# Trial notes: a nanobody against a heparinase II/III-like C-terminal domain

Target: heparinase II/III-like C-terminal domain-containing protein from *Litorivicinus lipolyticus* (the sequence may be one domain of it): MNGLSRLLCRYRRLTGKVTHHRRWLAEPTSLIISDELEGRYSNAVAYWHFHPDIQLVPVNDTSFEVTLPQGQVVRLNITGAVVEVRDSTWHPGFGQSVSNTKLALKLSGYTLETHIEWSSG

Starting binder, a nanobody, with residues numbered sequentially along the chain: QVQLQESGGGLVQAGGSLRLSCTVSGRTFSYFSLGWFRQAAGKGREFVAAMRWSDGSTYHTDSVKGRFTISKDSAKNTMYLQMNSLKPEDTAVYYCAHRWVGNLNALESRYTNWGQGTQVTVSS

In silico complex, binder last:
């Protein structure tokens, strides 16, 4: 099942002299991505780019429901960042540009946790 | 669910003023933008102005720039459109629209929630 790969197209931008460590914990119906920064930075933003056919609905300031093209619902919960929803563009083929959405996760400190969950359903 | 309620429309003579209100309820996310659109009889909906809620940043279409001012009252969850120096060409149904994205956008297809509209009629 490749549904989750459409959620992880592009993840982060970092500025400054910093070391980045990422850990993944995969469970049957969840994925936890833990990011840890070491060193000095002035700005750290992680980005989630969503395929144009994905629907994104905020549940609250740090939680989102993501509906995949085939109808499966995935929940995202973000800890450690201020989250913004932004306009973006997607280039699916030669000479094509379509509108899509991205999340900008502006890190508040040195750790970011992204909890992704779905039903087996 | 986000719900939008417009008010303040009416009949006014050319050169007059009106203030429209848009009250927002059911918000679950703090970062969003609101827009004003209008639709004259027999025409499509056109962009008038937009505001990013978090910092009050605004953008107006050229034809209303200097005459219309968009503002808000955060305590009342209300956006306003102050319309001065009204012209017969401003006659339309005015709609408030909402999107979860903080980027300001003039395209009506980028807005997901819409009010019922309020009629503004400017007589000569």
């Amino acid at each position: 099942m490749n549904g989750l790969s459409r959620l992880l197209c592009r993840y982060r931008r970092l500025t400054g002299k910093v070391t980045h460590h990422r850990r993944w914990l995969a469970e049957p119906t969840s994925l936890i991505i833990s990011d840890e920064l070491e060193g000095r930075y002035s700005n750290a933003v992680a980005y989630w780019h969503f395929h144009p056919d994905i629907q994104l609905v905020p549940v609250n300031d740090t939680s989102f429901e993501v509906t995949l093209p085939q109808g499966q619902v995935v929940r995202l919960n973000i800890t450690g960042a201020v989250v913004e929803v932004r306009d973006s563009t997607w280039h699916p083929g030669f000479g094509q540009s379509v509108s899509n959405t991205k999340l900008a996760l502006k890190l508040s400190g040195y750790t970011l946790e992204t909890h992704i969950e779905w039903s087996s359903g | 669910q986000v719900q939008l309620q417009e008010s303040g429309g009416g009949l006014v003579q050319a050169g007059g003023s009106l203030r429209l209100s848009c009250t927002v309820s059911g918000r679950t996310f703090s970062y969003f933008s609101l827009g004003w659109f209008r639709q004259a009889a027999g025409k499509g909906r056109e962009f008038v102005a937009a505001m990013r809620w978090s910092d009050g940043s605004t953008y107006h279409t050229d034809s209303v720039k200097g005459r219309f001012t968009i503002s808000k009252d955060s305590a009342k969850n209300t956006m306003y459109l102050q319309m001065n120096s009204l012209k017969p060409e401003d006659t339309a149904v005015y709609y408030c629209a909402h999107r979860w994205v903080g980027n300001l956008n003039a395209l009506e297809s980028r807005y997901t929630n819409w009010g019922q509209g309020t009629q503004v009629t400017v007589s000569s």

Every structure here is a computed model of the complex, and every effect on binding is read from those models and how their interfaces score; nothing is measured.

## Trial 1: isoleucine in place of Tyr31

Change: isoleucine in place of Tyr31, in the binder's CDR1 loop. Predicted effect on the binder's hold on the target: looser. The baseline stays the starting design. There, Tyr31 lies against Glu84, on a strand of the target. With Ile31 the model settles on no dependable pose, so no new contacts can be read. Isoleucine lacks the tyrosine's aromatic ring and hydroxyl, which may be what is missed.

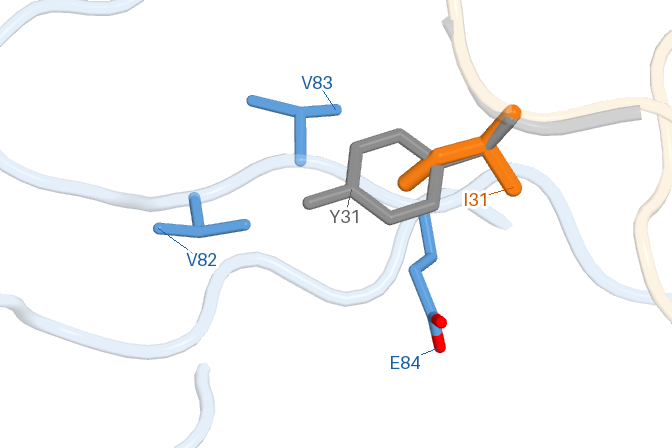
Isoleucine in place of Tyr31, near target residues Val82, Val83 and Glu84; the old side chain is gray, the new one orange and the target's residues blue. The close-ups each come from a single predicted structure, whose polar contacts are dashed; some don't hold up in repeat predictions, and the text doesn't count them.

## Trial 2: isoleucine in place of Leu104

Once isoleucine replaces Leu104 in CDR3, the binder becomes neither a tighter nor a weaker binder, by prediction. The baseline is unchanged. Neither Leu104 nor Ile104 holds a steady contact with the target, which fits a swap between two greasy side chains of equal size having little effect. Elsewhere, the binder's Arg52 gains a salt bridge with the target's Glu84, and the contacts don't explain why that brings no predicted benefit.

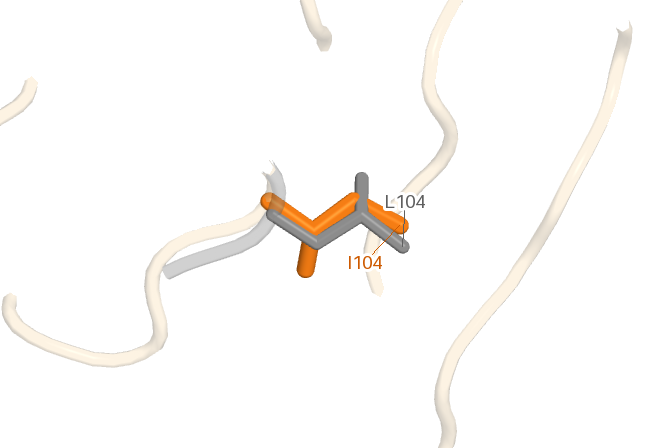
Isoleucine in place of Leu104, with no target residue close enough to be drawn.

## Trial 3: proline in place of Ser30

Swapped into the baseline, proline in place of Ser30 is predicted to impair binding to the target. The mutation is not kept. In the baseline, this CDR1 serine hydrogen-bonds to Asp61, in a loop of the target, through both its backbone and its side chain. The proline variant yields no pose clear enough to compare. Proline has no backbone N–H and no polar side chain, so it probably cannot replace this pairing.

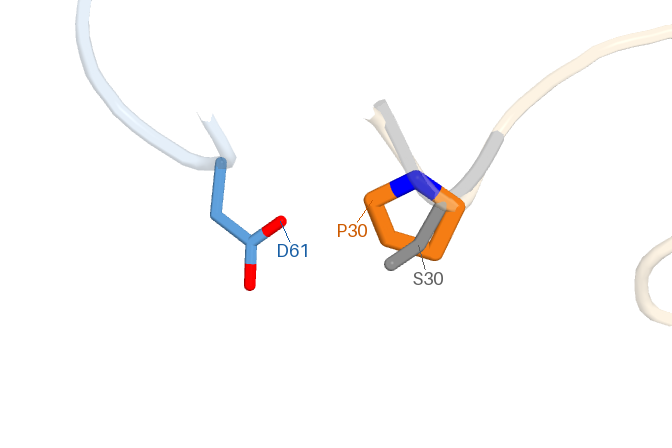
Proline in place of Ser30, beside the target's Asp61.

## Trial 4: isoleucine in place of Phe29

For isoleucine in place of Phe29 and predicted binding to the target, the direction is downward, and by a large margin. The baseline stands. Phe29, in CDR1, nestles among the target's Pro58, Asp61, Phe64 and Val85. The model offers no reliable placement for Ile29. Isoleucine is greasy too, but smaller and without a ring, so it likely fills this mostly nonpolar patch less well.

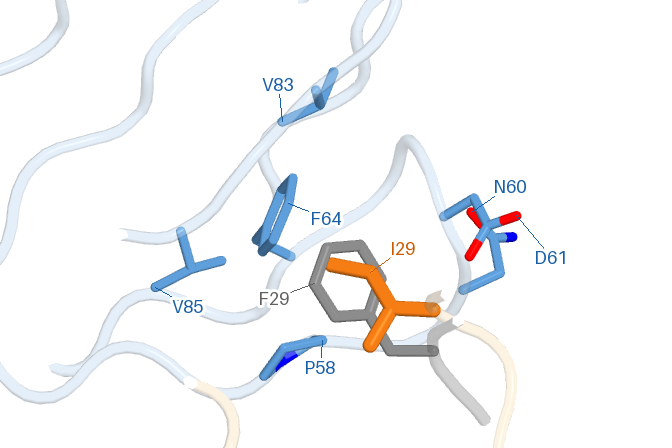
Isoleucine in place of Phe29, with the target's Pro58, Asn60, Asp61, Phe64, Val83 and Val85.

## Trial 5: valine in place of Tyr31

In terms of binding the target, valine in place of Tyr31 presumably makes the binder far inferior to the baseline, which therefore stays. The tyrosine's packing against the target's Glu84 is again what is at stake, and again the variant has no trustworthy pose. Valine is smaller still than the isoleucine of Trial 1, and probably leaves more of the tyrosine's space empty.

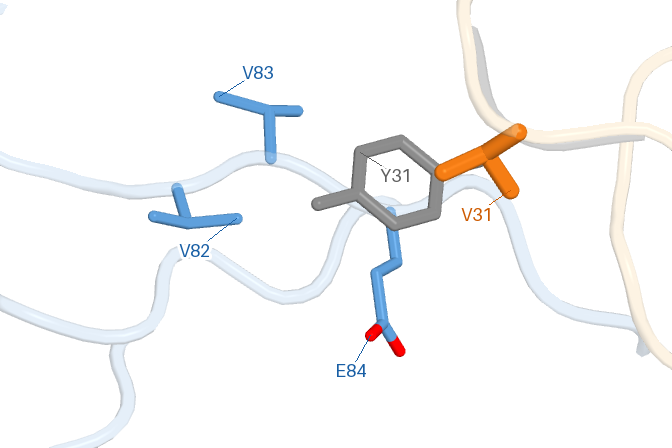
Valine in place of Tyr31, laid onto the earlier design's pose, near the target's Val82, Val83 and Glu84.

## Trial 6: glutamate in place of Tyr31

With glutamate in place of Tyr31, predicted binding deteriorates sharply versus the baseline, and the mutation is dropped. Tyr31 rests against the target's Glu84; the model finds no settled arrangement for Glu31. A negative charge brought to a spot beside another negative charge should be repelled, which is a likely reason for the large loss.

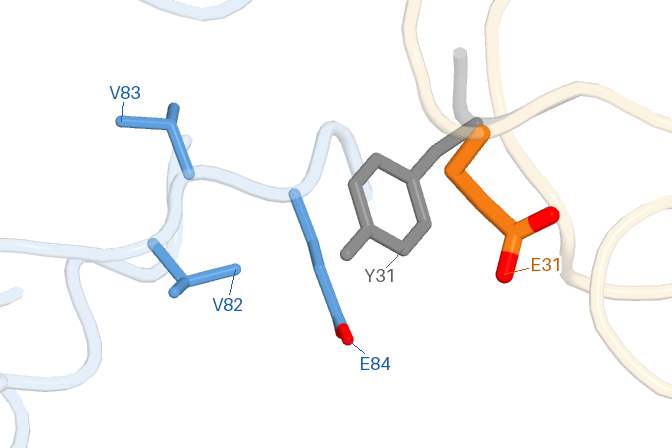
Glutamate in place of Tyr31, laid onto the earlier design's pose, near the target's Val82, Val83 and Glu84.

## Trial 7: serine in place of Gly102

Change: serine in place of Gly102, in CDR3. Predicted effect on the binder's hold on the target: tighter. The serine variant becomes the baseline. Gly102 makes only slight contact with the target's Val85, whereas Ser102 forms a backbone-to-backbone hydrogen bond with it. Serine's backbone is less flexible than glycine's, which may help the loop keep that bond.

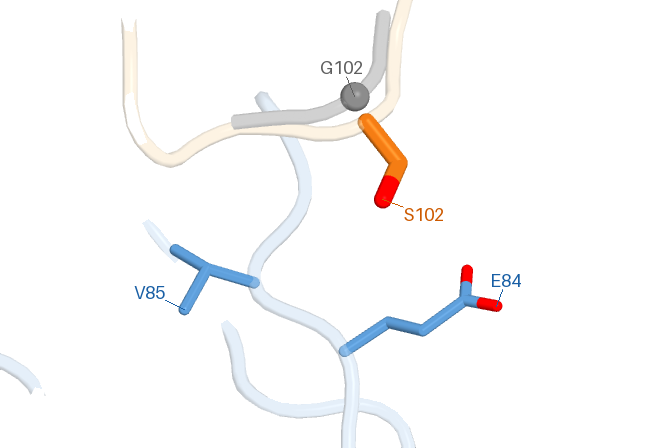
Serine in place of Gly102, beside the target's Glu84 and Val85.

## Trial 8: tyrosine in place of Ser30

Once tyrosine replaces Ser30, the binder becomes a much weaker binder in the predictions. The baseline keeps its serine, with the backbone and side-chain hydrogen bonds to the target's Asp61. Tyr30 has no confidently modelled position. Tyrosine also carries a hydroxyl, so polarity alone doesn't account for the loss; its much greater bulk is the likelier problem.

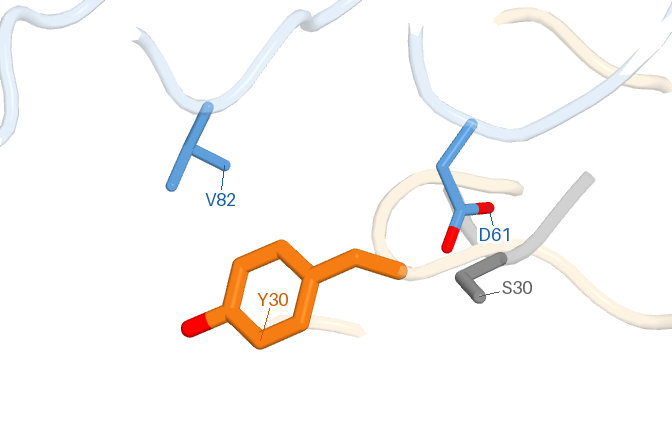
Tyrosine in place of Ser30, near the target's Asp61 and Val82.

## Trial 9: tyrosine in place of Phe29

Swapped into the baseline, tyrosine in place of Phe29 is predicted to boost binding to the target, and it is carried forward. Tyr29 keeps the phenylalanine's packing on Pro58, Asp61, Phe64 and Val85, adds Asn60, and its side chain hydrogen-bonds to the target's backbone at Val83 and Val85. The ring is retained and a hydroxyl added, so the new hydrogen bonds may explain the gain.

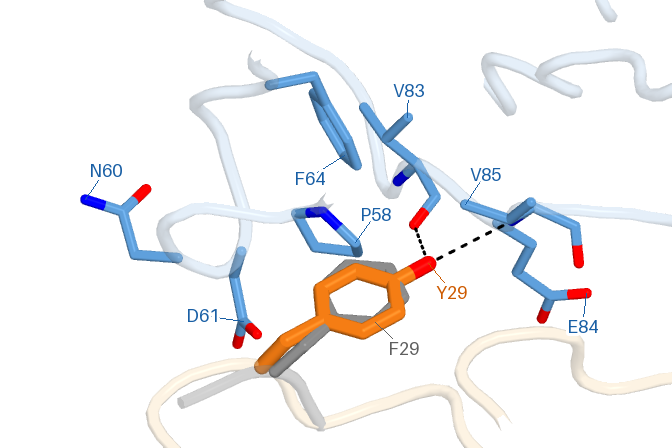
Tyrosine in place of Phe29, among the target's Pro58, Asn60, Asp61, Phe64, Val83, Glu84 and Val85.

## Trial 10: methionine in place of Tyr31

For methionine in place of Tyr31 and predicted binding to the target, the direction is downward. The baseline is kept. There, Tyr31 packs on the target's Val82 and Glu84; Met31 still reaches Glu84 but loses Val82. Nearby, the binder's Tyr29 gives up its hydrogen bond to the backbone of Val83. Methionine is long but not aromatic, so it seems only a partial stand-in.

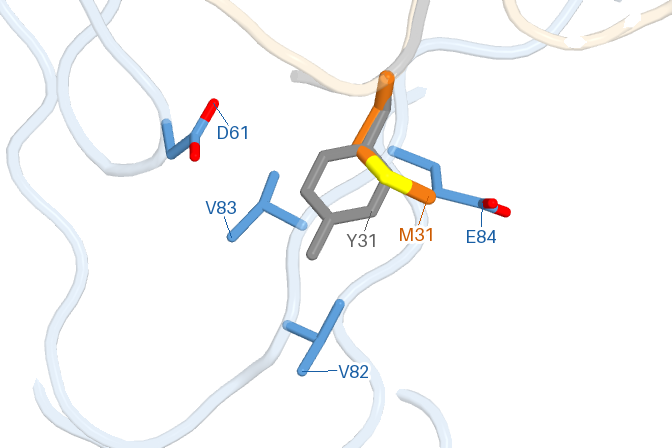
Methionine in place of Tyr31, near the target's Asp61, Val82, Val83 and Glu84.

## Trial 11: histidine in place of Tyr29

In terms of binding the target, histidine in place of Tyr29 presumably makes the binder far inferior to the baseline, which stays. His29 still packs on Pro58, Asp61 and Phe64, but loses Asn60, Val85 and both hydrogen bonds to the target's backbone. The binder's Thr28 also loses its hydrogen bond to the backbone of Val59. Histidine has a ring, but a smaller and more polar one, probably less suited to this patch.

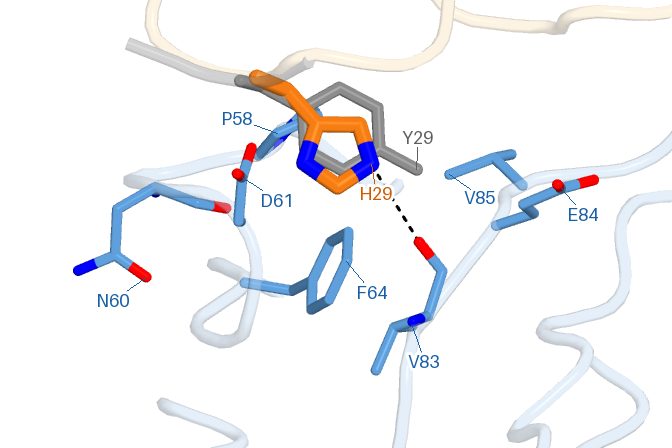
Histidine in place of Tyr29, among the target's Pro58, Asn60, Asp61, Phe64, Val83, Glu84 and Val85.

## Trial 12: aspartate in place of Asn103

With aspartate in place of Asn103, in CDR3, predicted binding improves over the baseline, and the variant becomes the new one. Asn103 packs on the target's Arg86 and Asp87 and hydrogen-bonds to the backbone of Asp87. Asp103 keeps all of this and adds a salt bridge with Arg86. There are costs: its charge sits close to the like charge of Asp87, and Ser102 loses its hydrogen bonds to the backbone of Val85. The opposite charge facing Arg86 presumably outweighs them.

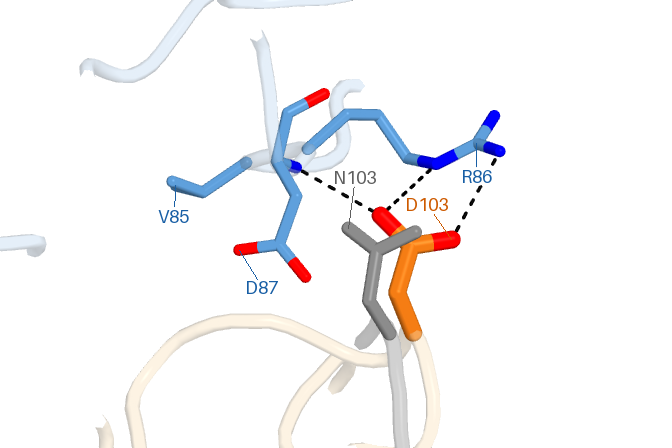
Aspartate in place of Asn103, beside the target's Val85, Arg86 and Asp87.

## Trial 13: asparagine in place of Ser102

Change: asparagine in place of Ser102. Predicted effect on the binder's hold on the target: neither tighter nor looser. The baseline retains serine. Both residues hydrogen-bond to the target's Glu84, and Asn102 also packs on it and forms a backbone-to-backbone hydrogen bond with Val85. However, the binder's Arg52 now sits near the target's Arg86, and repulsion between the two positive charges may cancel the gains.

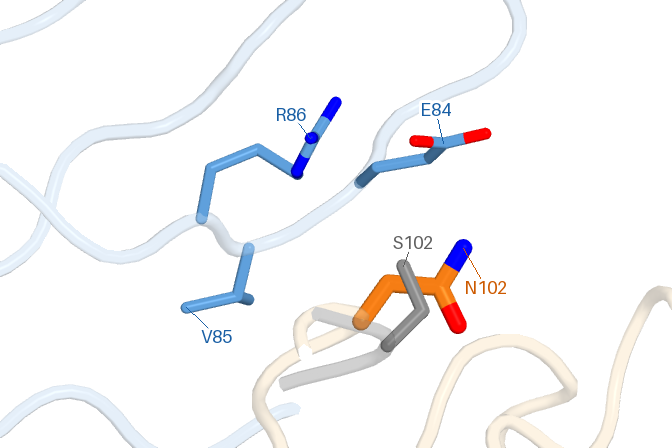
Asparagine in place of Ser102, near the target's Glu84, Val85 and Arg86.

## Trial 14: phenylalanine in place of Tyr29

Once phenylalanine replaces Tyr29, the binder becomes neither a tighter nor a weaker binder, by prediction, and the baseline remains. Phe29 packs on the same five target residues, Pro58, Asn60, Asp61, Phe64 and Val85, but without the hydroxyl it loses the hydrogen bonds to the backbone of Val83 and Val85. The shared packing probably matters most here. Why the hydroxyl seems to help in Trial 9 but not now, the contacts don't say.

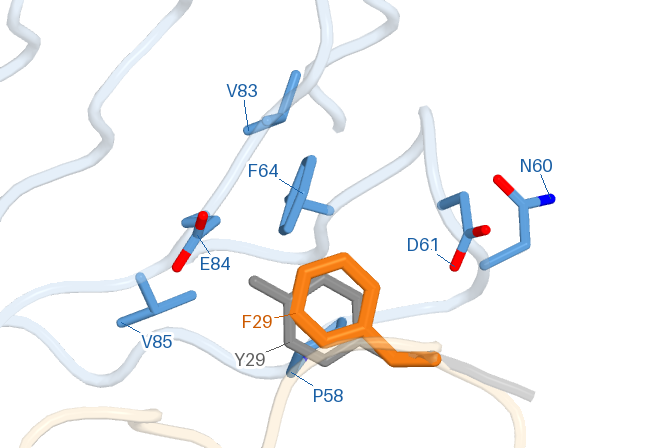
Phenylalanine in place of Tyr29, among the target's Pro58, Asn60, Asp61, Phe64, Val83, Glu84 and Val85.

## Trial 15: alanine in place of Val101

Swapped into the baseline, alanine in place of Val101, in CDR3, is predicted to boost binding to the target. It is carried forward. Val101 packs on Val85, Arg86 and Asp87; the smaller Ala101 keeps the first two and gives up Asp87. Meanwhile, the neighboring Ser102 regains its backbone-to-backbone hydrogen bond with Val85, which may more than repay the lost packing.

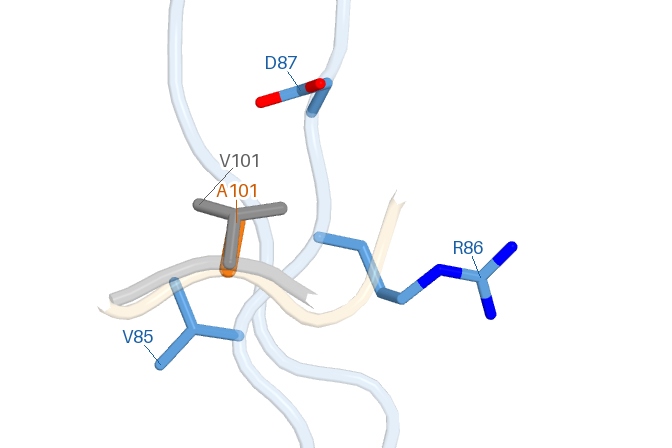
Alanine in place of Val101, beside the target's Val85, Arg86 and Asp87.

## Trial 16: phenylalanine in place of Asp103

For phenylalanine in place of Asp103 and predicted binding to the target, the direction is steeply downward. The baseline keeps aspartate. Phe103 still packs on Arg86, but the salt bridge with it is gone, as are the packing on Asp87 and the hydrogen bond to that residue's backbone. Ala101 also loses its packing on Val85 and Arg86. An uncharged, bulky side chain is likely a poor match for this charged part of the target.

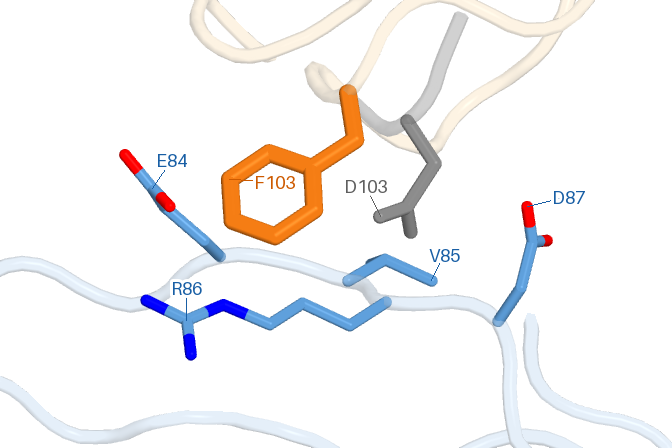
Phenylalanine in place of Asp103, near the target's Glu84, Val85, Arg86 and Asp87.

## Trial 17: histidine in place of Arg99

In terms of binding the target, histidine in place of Arg99, in CDR3, presumably makes the binder on par with the baseline, which keeps arginine. Arg99 forms a salt bridge with Asp87; His99 hydrogen-bonds to and packs on it instead. The binder's Trp100 also gains packing on Val57, and Arg110 gains packing on Asp87 and a hydrogen bond to the backbone of Ser88. These gains may offset the lost salt bridge.

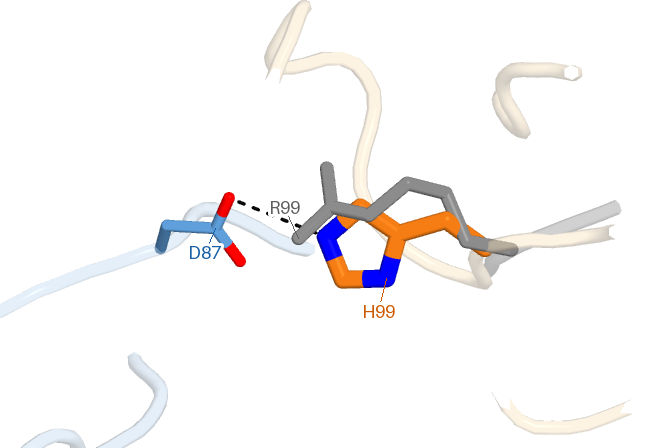
Histidine in place of Arg99, beside the target's Asp87.

## The final design

The overall best is the baseline left after Trial 15, with Tyr29, Ala101, Ser102 and Asp103. It is predicted to bind far better than the starting design: QVQLQESGGGLVQAGGSLRLSCTVSGRTYSYFSLGWFRQAAGKGREFVAAMRWSDGSTYHTDSVKGRFTISKDSAKNTMYLQMNSLKPEDTAVYYCAHRWASDLNALESRYTNWGQGTQVTVSS

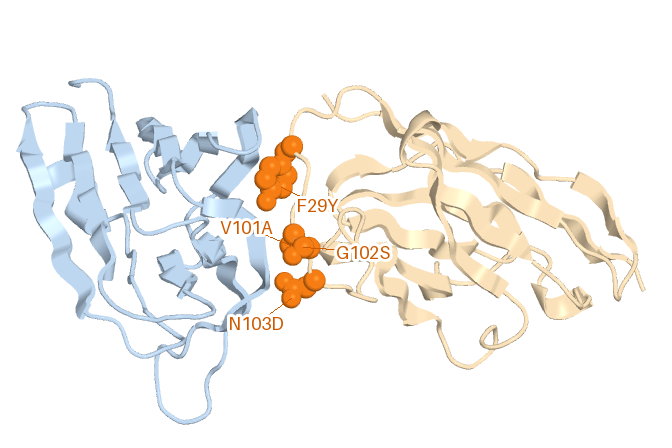
The whole final complex, with the target pale blue, the binder pale orange and the side chains that differ from the start shown as orange spheres.

## What this target wants from a binder

The predictions favor a binder that sets CDR1 and CDR3 against the target's strand residues 57–60 and 82–87 and the nearby Asp61 loop.

In CDR1, position 29 wants a large, mostly nonpolar aromatic side chain: tyrosine or phenylalanine, with tyrosine's extra value uncertain, and not isoleucine or histidine. Position 30 favors serine, small and able to pair with Asp61, over proline or tyrosine. Position 31 favors tyrosine over every replacement tried, whether greasy or negatively charged.

In CDR3, position 103 favors aspartate, which faces Arg86; asparagine is predicted to be weaker, and phenylalanine far worse. Position 102 does better with serine than glycine, while asparagine looks equivalent. Position 101 favors small alanine over valine. At position 99, arginine and histidine both engage Asp87 and come out level. Arg110 also forms a salt bridge with Asp87, but it is never mutated, so its importance remains an inference.

What to avoid, then, is shrinking the aromatic residues of CDR1, adding negative charge beside Glu84, and placing greasy bulk where Arg86 and Asp87 call for charged or polar partners.